Client: A phenylalanine on the CRISPR-associated exonuclease Cas4 sits amid the contacts of my 76-residue minibinder.

The target is: MKSSDTLTEIRSVQQYLYCPHRWGLMETDCSWAENVFVCKGNLIHENVDAGKCGSARSAIVERSVRVYNDDWGLFGVIDCLELRRSPSGCLIGKYGERFELTIVKYKVRSPKAGDFRREDAMQLLAQKICADGIFKTDCKTFFYYADTRKRIRVDFREDDYAFLKSTLSEMKALREACVIPPIRDGQYCGGCSLKDICMPKGEKRRHAKTA

The starting binder is: MSKEKVLELEQASPLFQEAIKQLLLEKYGVKVKEGEPVKLVFTRSGVPNKIEVRGEIYSIKIKEIFRKAFKINFLL

The predicted pose of the binder on its target:
Amino acid sequence: MKSSDTLTEIRSVQQYLYCPHRWGLMETDCSWAENVFVCKGNLIHENVDAGKCGSARSAIVERSVRVYNDDWGLFGVIDCLELRRSPSGCLIGKYGERFELTIVKYKVRSPKAGDFRREDAMQLLAQKICADGIFKTDCKTFFYYADTRKRIRVDFREDDYAFLKSTLSEMKALREACVIPPIRDGQYCGGCSLKDICMPKGEKRRHAKTA
Amino acid sequence: MSKEKVLELEQASPLFQEAIKQLLLEKYGVKVKEGEPVKLVFTRSGVPNKIEVRGEIYSIKIKEIFRKAFKINFLL
């Protein structure tokens, strides 16, 4: 009963697009389970309130919001969801009022070029798809970069949705086939935290040096 | 080839601890006693989760857990 119950954890989308090989290793270890279920207390303190992220003062901030979407086969966590009272917003039963919703994705470091990395944007889009379905709304989406203290709005288009759908299809097929994708030719691994375990360019690493 | 990942319920966020306890009671009539060990067993993203209480195994899908947690937090 593999395919009908298979869902993709939202963070795994970013991991796959960053490095399919690394993602394959992490899926084998079920690393997604800790990311989703375990509460990391100290990391929660690094979430800024809506005022510190440059948002309006009247926002209610919900943290670690668990979301899902059955049609897309997604589940995961939104780190920061901002709620601003709006007559045209969605009704939130907890508060008995209507709100405009904004998803804010925290990143410690801004990218070297451009406003965001594609893999991060696809994670944010996956979060948006889930939240839009559950809340019956059209969430705004932002990155917040702690190093530059910049808040960057992201607007998604039809080709972004098509790319994510294609990506999810690829990931599902690989999981069902129990395939760990190979390291891409010419892939740069200098910033990867798992390169000592993964050993990219294995023959070169064996001959070149030890860390 | 999948490996099993085992987490103890107490390692989960408080929201998930409550969601899982409510689901065990609602679906199976199982009440988790204070301090009683509950094991969460995962093999892959989205594969039905096995939950072990007092040596018995119960099936609760990850989307059921997320739906229950959402309702607890937002009262939809």
């Amino acid at each position: 009963m593999k395919s009908s119950d298979t869902l993709t954890e939202i963070r795994s989308v970013q991991q796959y697009l960053y490095c399919p090989h690394r993602w394959g290793l992490m899926e084998t270890d079920c690393s997604w389970a800790e990311n989703v279920f375990v509460c990391k207390g100290n990391l929660i303190h690094e979430n800024v309130d809506a005022g510190k992220c440059g948002s309006a003062r009247s926002a209610i901030v919900e943290r670690s919001v668990r979301v899902y979407n059955d049609d897309w086969g997604l589940f995961g966590v939104i780190d920061c969801l901002e709620l601003r009272r709006s007559p045209s917003g969605c009704l939130i039963g907890k508060y008995g009022e209507r709100f405009e919703l904004t998803i804010v994705k925290y990143k410690v470091r801004s990218p070297k070029a451009g406003d965001f990395r594609r893999e991060d944007a696809m994670q944010l889009l996956a979060q948006k798809i889930c939240a839009d379905g559950i809340f019956k709304t059209d969430c705004k989406t932002f990155f917040y970069y702690a190093d530059t203290r910049k808040r960057i709005r992201v607007d998604f288009r039809e080709d972004d949705y098509a790319f994510l759908k294609s990506t999810l299809s690829e990931m599902k097929a690989l999981r069902e086939a129990c395939v760990i994708p190979p390291i891409r030719d010419g892939q740069y691994c200098g910033g990867c935290s798992l390169k000592d375990i993964c050993m990219p360019k294995g023959e070169k690493r064996r001959h070149a040096k030890t860390a | 080839m999948s490996k099993e990942k085992v987490l103890e319920l107490e390692q989960a966020s408080p929201l998930f601890q409550e969601a899982i306890k409510q689901l065990l009671l609602e679906k199976y009539g199982v009440k988790v006693k204070e301090g009683e060990p509950v094991k969460l067993v995962f093999t892959r993203s989205g594969v039905p989760n096995k939950i072990e209480v007092r040596g018995e195994i119960y099936s609760i899908k990850i989307k059921e857990i997320f739906r229950k947690a959402f309702k607890i937090n937002f009262l939809l």

Consultant: That is target Phe37, met by binder Phe16, Phe42, Ile62 and Ile65. Every structure and every effect on binding here is a computational judgment from a model of the interface, not a measurement.

Client: What does Phe42Lys, in the binder's second strand, do?

Consultant: It is predicted to destabilize the complex severely. Phe42 rests against target Trp32, Ala33 and Phe37, and with lysine the binder cannot be placed reliably. A charge probably suits this hydrophobic patch poorly.

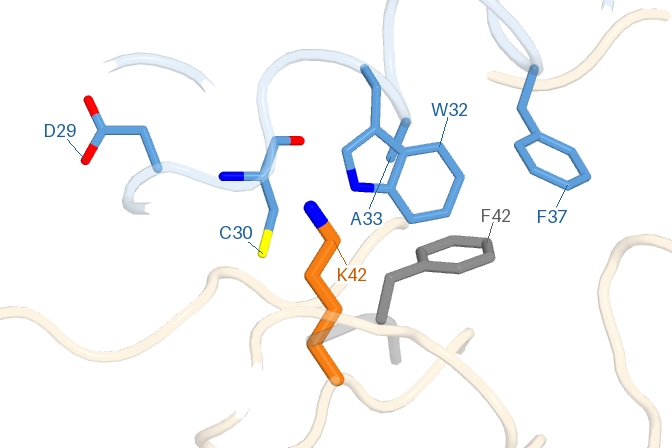
Phe42Lys laid onto the earlier pose, with the old side chain gray, the new one orange, and target residues including Trp32, Ala33 and Phe37 blue. The close-ups each come from a single predicted structure, whose polar contacts are dashed; the text goes by what most predictions agree on, which may be fewer bonds.

Client: And Phe42Tyr?

Consultant: This is also predicted to destabilize the complex, though less. The ring survives, yet the pose is again uncertain, perhaps because the patch cannot accommodate a hydroxyl. The starting design remains the incumbent, the best so far.

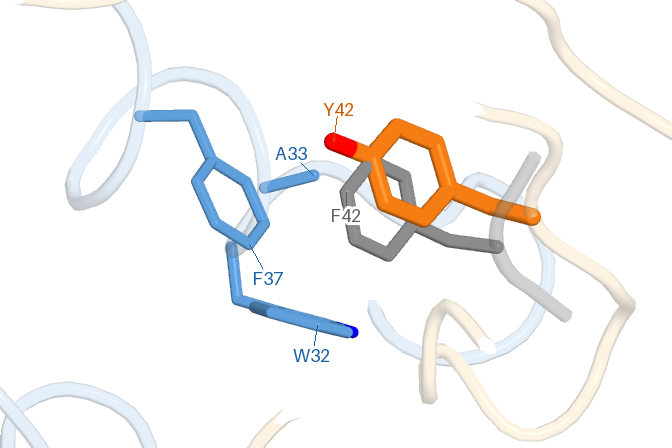
Phe42Tyr beside target Trp32, Ala33 and Phe37.

Client: What about Ser13Asp, in the loop before the first helix?

Consultant: The mutation is predicted to stabilize the complex and joins the incumbent. Aspartate keeps serine's backbone hydrogen bond with target Phe37, adding contact with target Cys39 and a salt bridge to target Arg66. That charge pairing plausibly outweighs binder Leu7 losing touch with target Ala33.

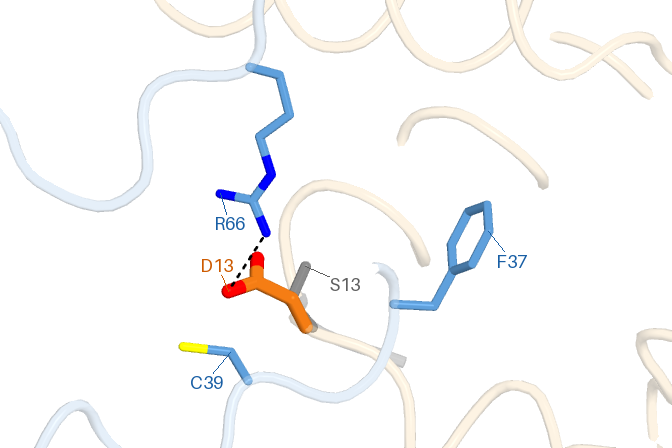
Ser13Asp with target Phe37, Cys39 and Arg66.

Client: How does Arg67Pro/Phe74Leu, in the second helix, fare?

Consultant: Strong destabilization is predicted, with no dependable pose. In the incumbent, Arg67 lies against target Tyr68, and Phe74 against target Glu62, Val65 and Phe135. Proline may disrupt the helix and leucine may underfill the site, but their effects cannot be separated.

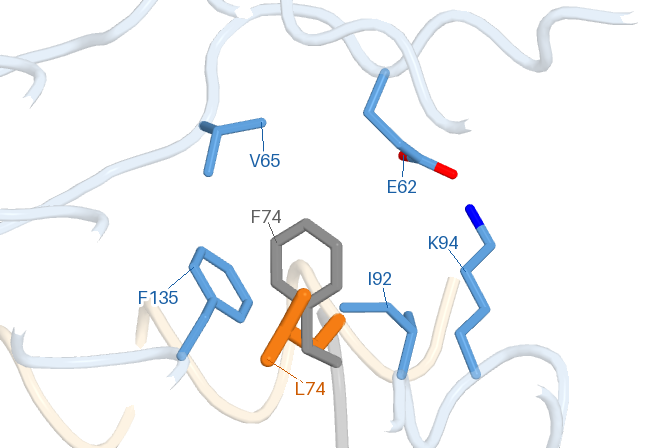
Phe74Leu among target Glu62, Val65, Ile92, Lys94 and Phe135.

Client: And Ser45Pro, in the loop after the second strand?

Consultant: Predicted stability is about the same, so serine stays. Proline gives up a hydrogen bond to target Glu27 and adds target Leu7 and Phe75 to the existing Trp32 contact, apparently an even trade.

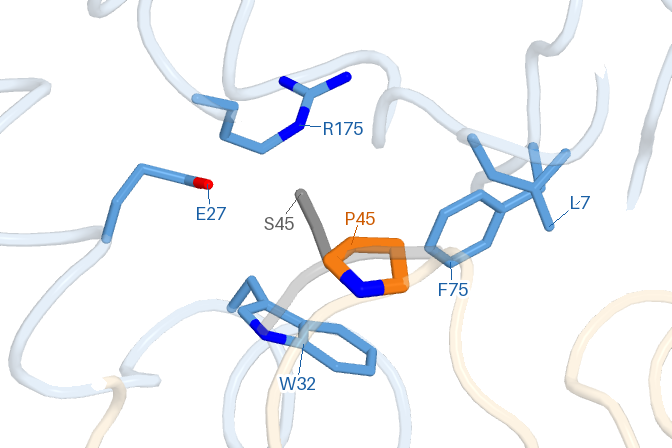
Ser45Pro near target Leu7, Glu27, Trp32 and Phe75.

Client: What happens with Asp13Trp/Phe66Ser?

Consultant: Together they are predicted to destabilize the complex greatly, and no trustworthy pose emerges. Tryptophan cannot form Asp13's salt bridge, while serine lacks the ring that the second helix sets against target Val36, Arg66, Phe75 and Gly76. Either loss could be responsible.

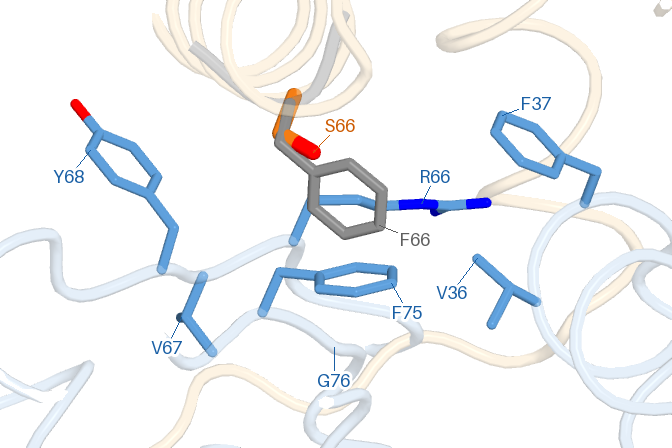
Phe66Ser laid onto the earlier pose, near target Val36, Arg66, Phe75 and Gly76.

Client: What of Phe16Gln/Lys61Asn, in the first helix and a loop?

Consultant: The prediction is essentially neutral, and the incumbent stands. Gln16 loses target Val36 but still meets target Phe37 and Arg66, while Asn61 forfeits a salt bridge to target Asp5. Neither lost contact appears essential.

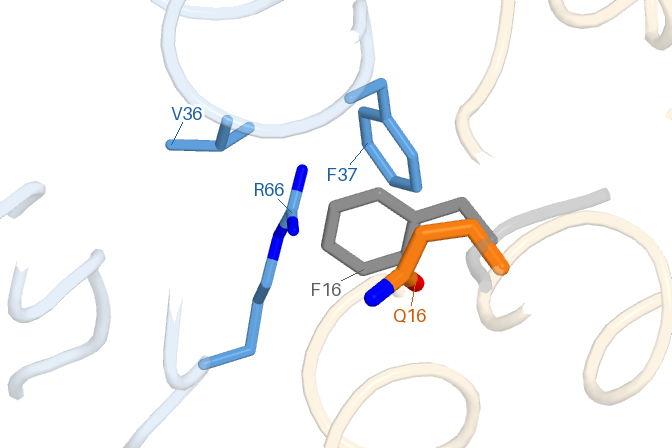
Phe16Gln against target Val36, Phe37 and Arg66.

Client: And Asn49Ile, in the third strand?

Consultant: It leaves predicted stability much as it was and is not kept. Asparagine only grazes target Phe37, and isoleucine finds no lasting contact. A backbone hydrogen bond appears between binder Thr43 and target Trp32, without evident benefit.

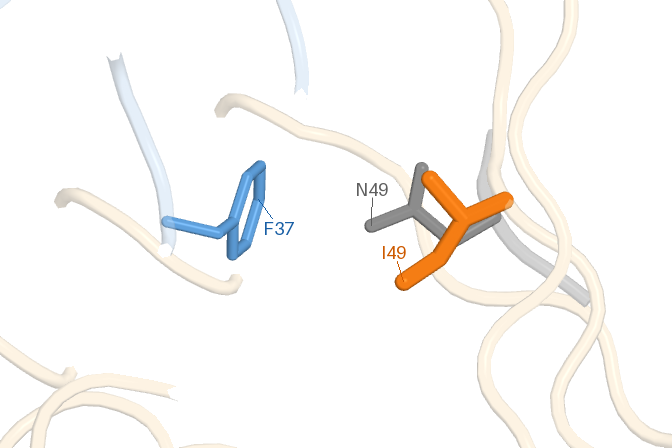
Asn49Ile near target Phe37.

Client: How about Asp13Ser/Ser45Asn?

Consultant: This pair is predicted to destabilize the complex. Ser13 offers target Arg66 a hydrogen bond in place of the salt bridge, and Asn45 leaves target Glu27 and Trp32 for target Met1. The earlier Ser13Asp round suggests that the lost charge contributes.

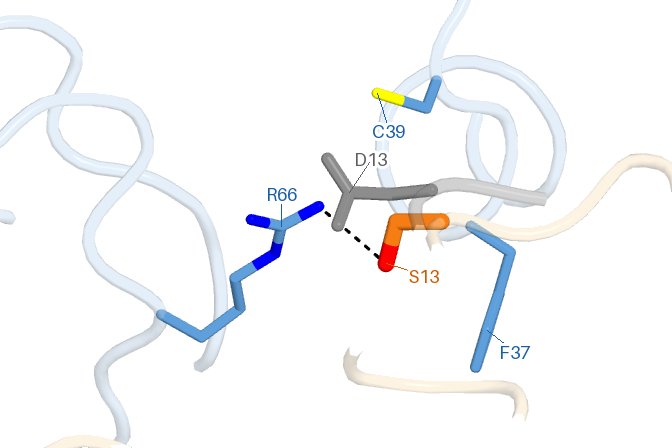
Asp13Ser with target Phe37, Cys39 and Arg66.

Client: What does Phe70Asn/Asn73Gln do in the second helix?

Consultant: It is predicted to stabilize the complex, and both mutations enter the incumbent. Asn70 trades packing against target Ile134 and Phe135 for a hydrogen bond to the backbone of target Arg66. Where Asn73 hardly reached the target, the longer Gln73 hydrogen-bonds to target Glu62 and the Arg63 backbone, and leans on target Val65. Amides seem to suit this accessible backbone, though neither can be credited alone.

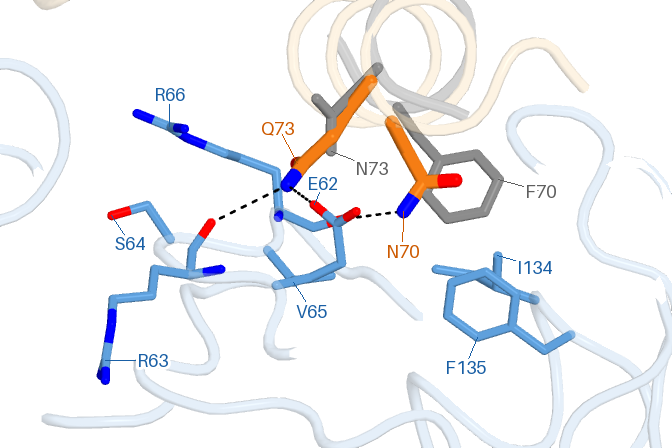
Phe70Asn/Asn73Gln with target Glu62, Arg63, Val65, Arg66, Ile134 and Phe135.

Client: And the loop mutation Gly46Lys?

Consultant: No real change is predicted, so glycine remains. Glycine skims target Asp5, Thr6, Leu7 and Trp32, and lysine skims only the tryptophan, finding no partner for its charge.

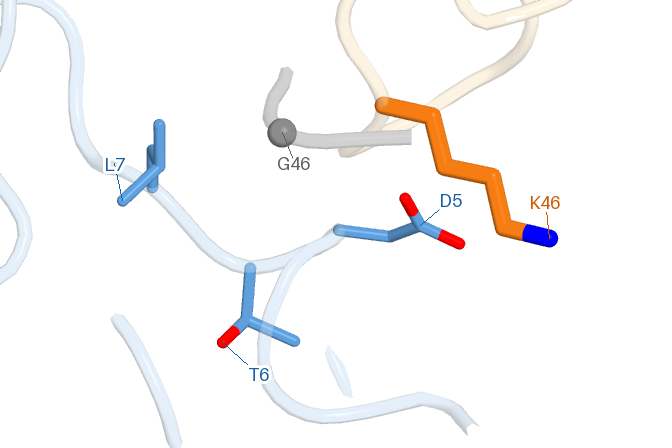
Gly46Lys near target Asp5, Thr6 and Leu7.

Client: What about Ser45Arg next door?

Consultant: The complex is predicted to be about equally stable, and the incumbent holds. Ser45 now makes only glancing contacts, including target Glu27 and Trp32, and arginine merely brushes target Ser3, Thr6 and Arg175. The position looks peripheral.

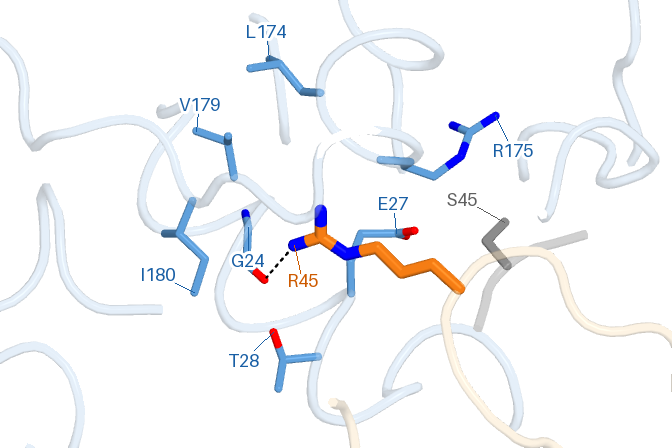
Ser45Arg, with the old binder laid onto the new pose, near target Glu27, Thr28 and Arg175.

Client: How does Leu15Phe/Phe74Ser, one in each helix, compare?

Consultant: It is predicted to destabilize the complex. Binder position 15 touches target Arg66 either way. Ser74 keeps the backbone hydrogen bond with target Lys94 but loses the ring's contacts with target Glu62, Val65 and Phe135, and binder Gln73 loses its bond to that glutamate. Binder Leu75 takes over some of the packing, probably too little, although Phe15 may share the blame.

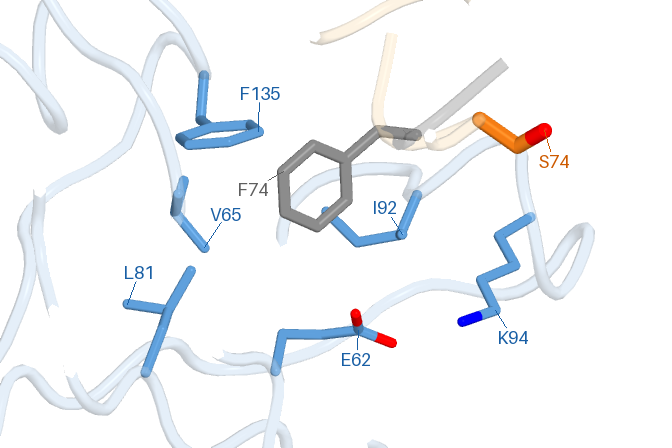
Phe74Ser among target Glu62, Val65, Lys94 and Phe135.

Client: And Phe16Met?

Consultant: Methionine is predicted to stabilize the complex and is carried forward. It retains target Phe37 and Arg66 while releasing target Val36. Binder Ile20 and Leu40 now reach Phe37, and binder Lys63 meets target Tyr68, although other contacts lapse, including binder Ile62 with target Trp32. A flexible side chain may let the binder close around Phe37 more snugly.

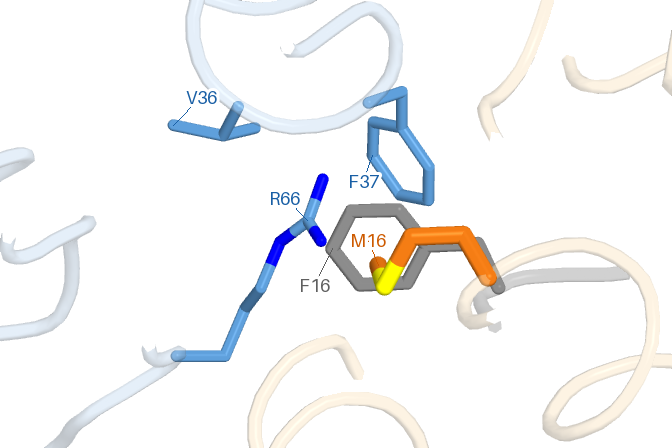
Phe16Met against target Val36, Phe37 and Arg66.

Client: What comes of Met1Ser/Asp13Tyr?

Consultant: A large destabilization is predicted. Binder residue 1 has no stable contact in either form. Tyr13 lies against target Ile44, Glu46 and Arg66, lacking both the salt bridge and the backbone bond with target Phe37, which also loses binder Ala12 and Ile20. Tyrosine is the likelier cause, though it is not tested alone.

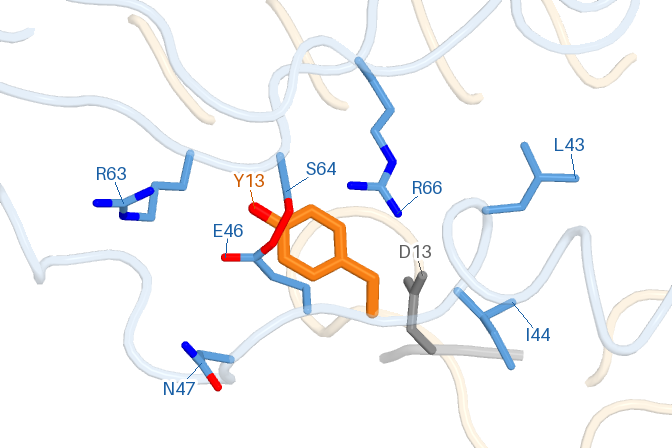
Asp13Tyr near target Ile44, Glu46 and Arg66.

Client: Which design ranks highest overall?

Consultant: Ser13Asp/Phe16Met/Phe70Asn/Asn73Gln, which has a confidently modelled interface and is predicted to form a far more stable complex than the start.

Its sequence is: MSKEKVLELEQADPLMQEAIKQLLLEKYGVKVKEGEPVKLVFTRSGVPNKIEVRGEIYSIKIKEIFRKANKIQFLL

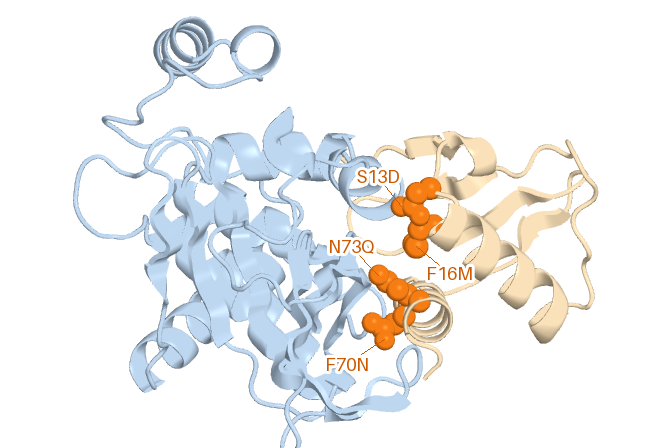
The final complex, with the target pale blue, the binder pale orange and the side chains that differ from the start as orange spheres.

Client: So what does this target want from a binder?

Consultant: The predictions favor a hydrophobic cradle around target Phe37, with binder Phe42 and a flexible Met16, and an aspartate at binder position 13 to pair with target Arg66. Along the binder's second helix, they favor the amides Asn70 and Gln73 together, bonding to target backbone. They also appear to favor rings at binder positions 66 and 74, though that evidence comes from paired mutations.

They disfavor lysine or tyrosine at binder position 42 and, judging from pairs, bulky aromatics at 13 and proline within the second helix. The substitutions tried at binder positions 45, 46 and 49 bring no predicted gain.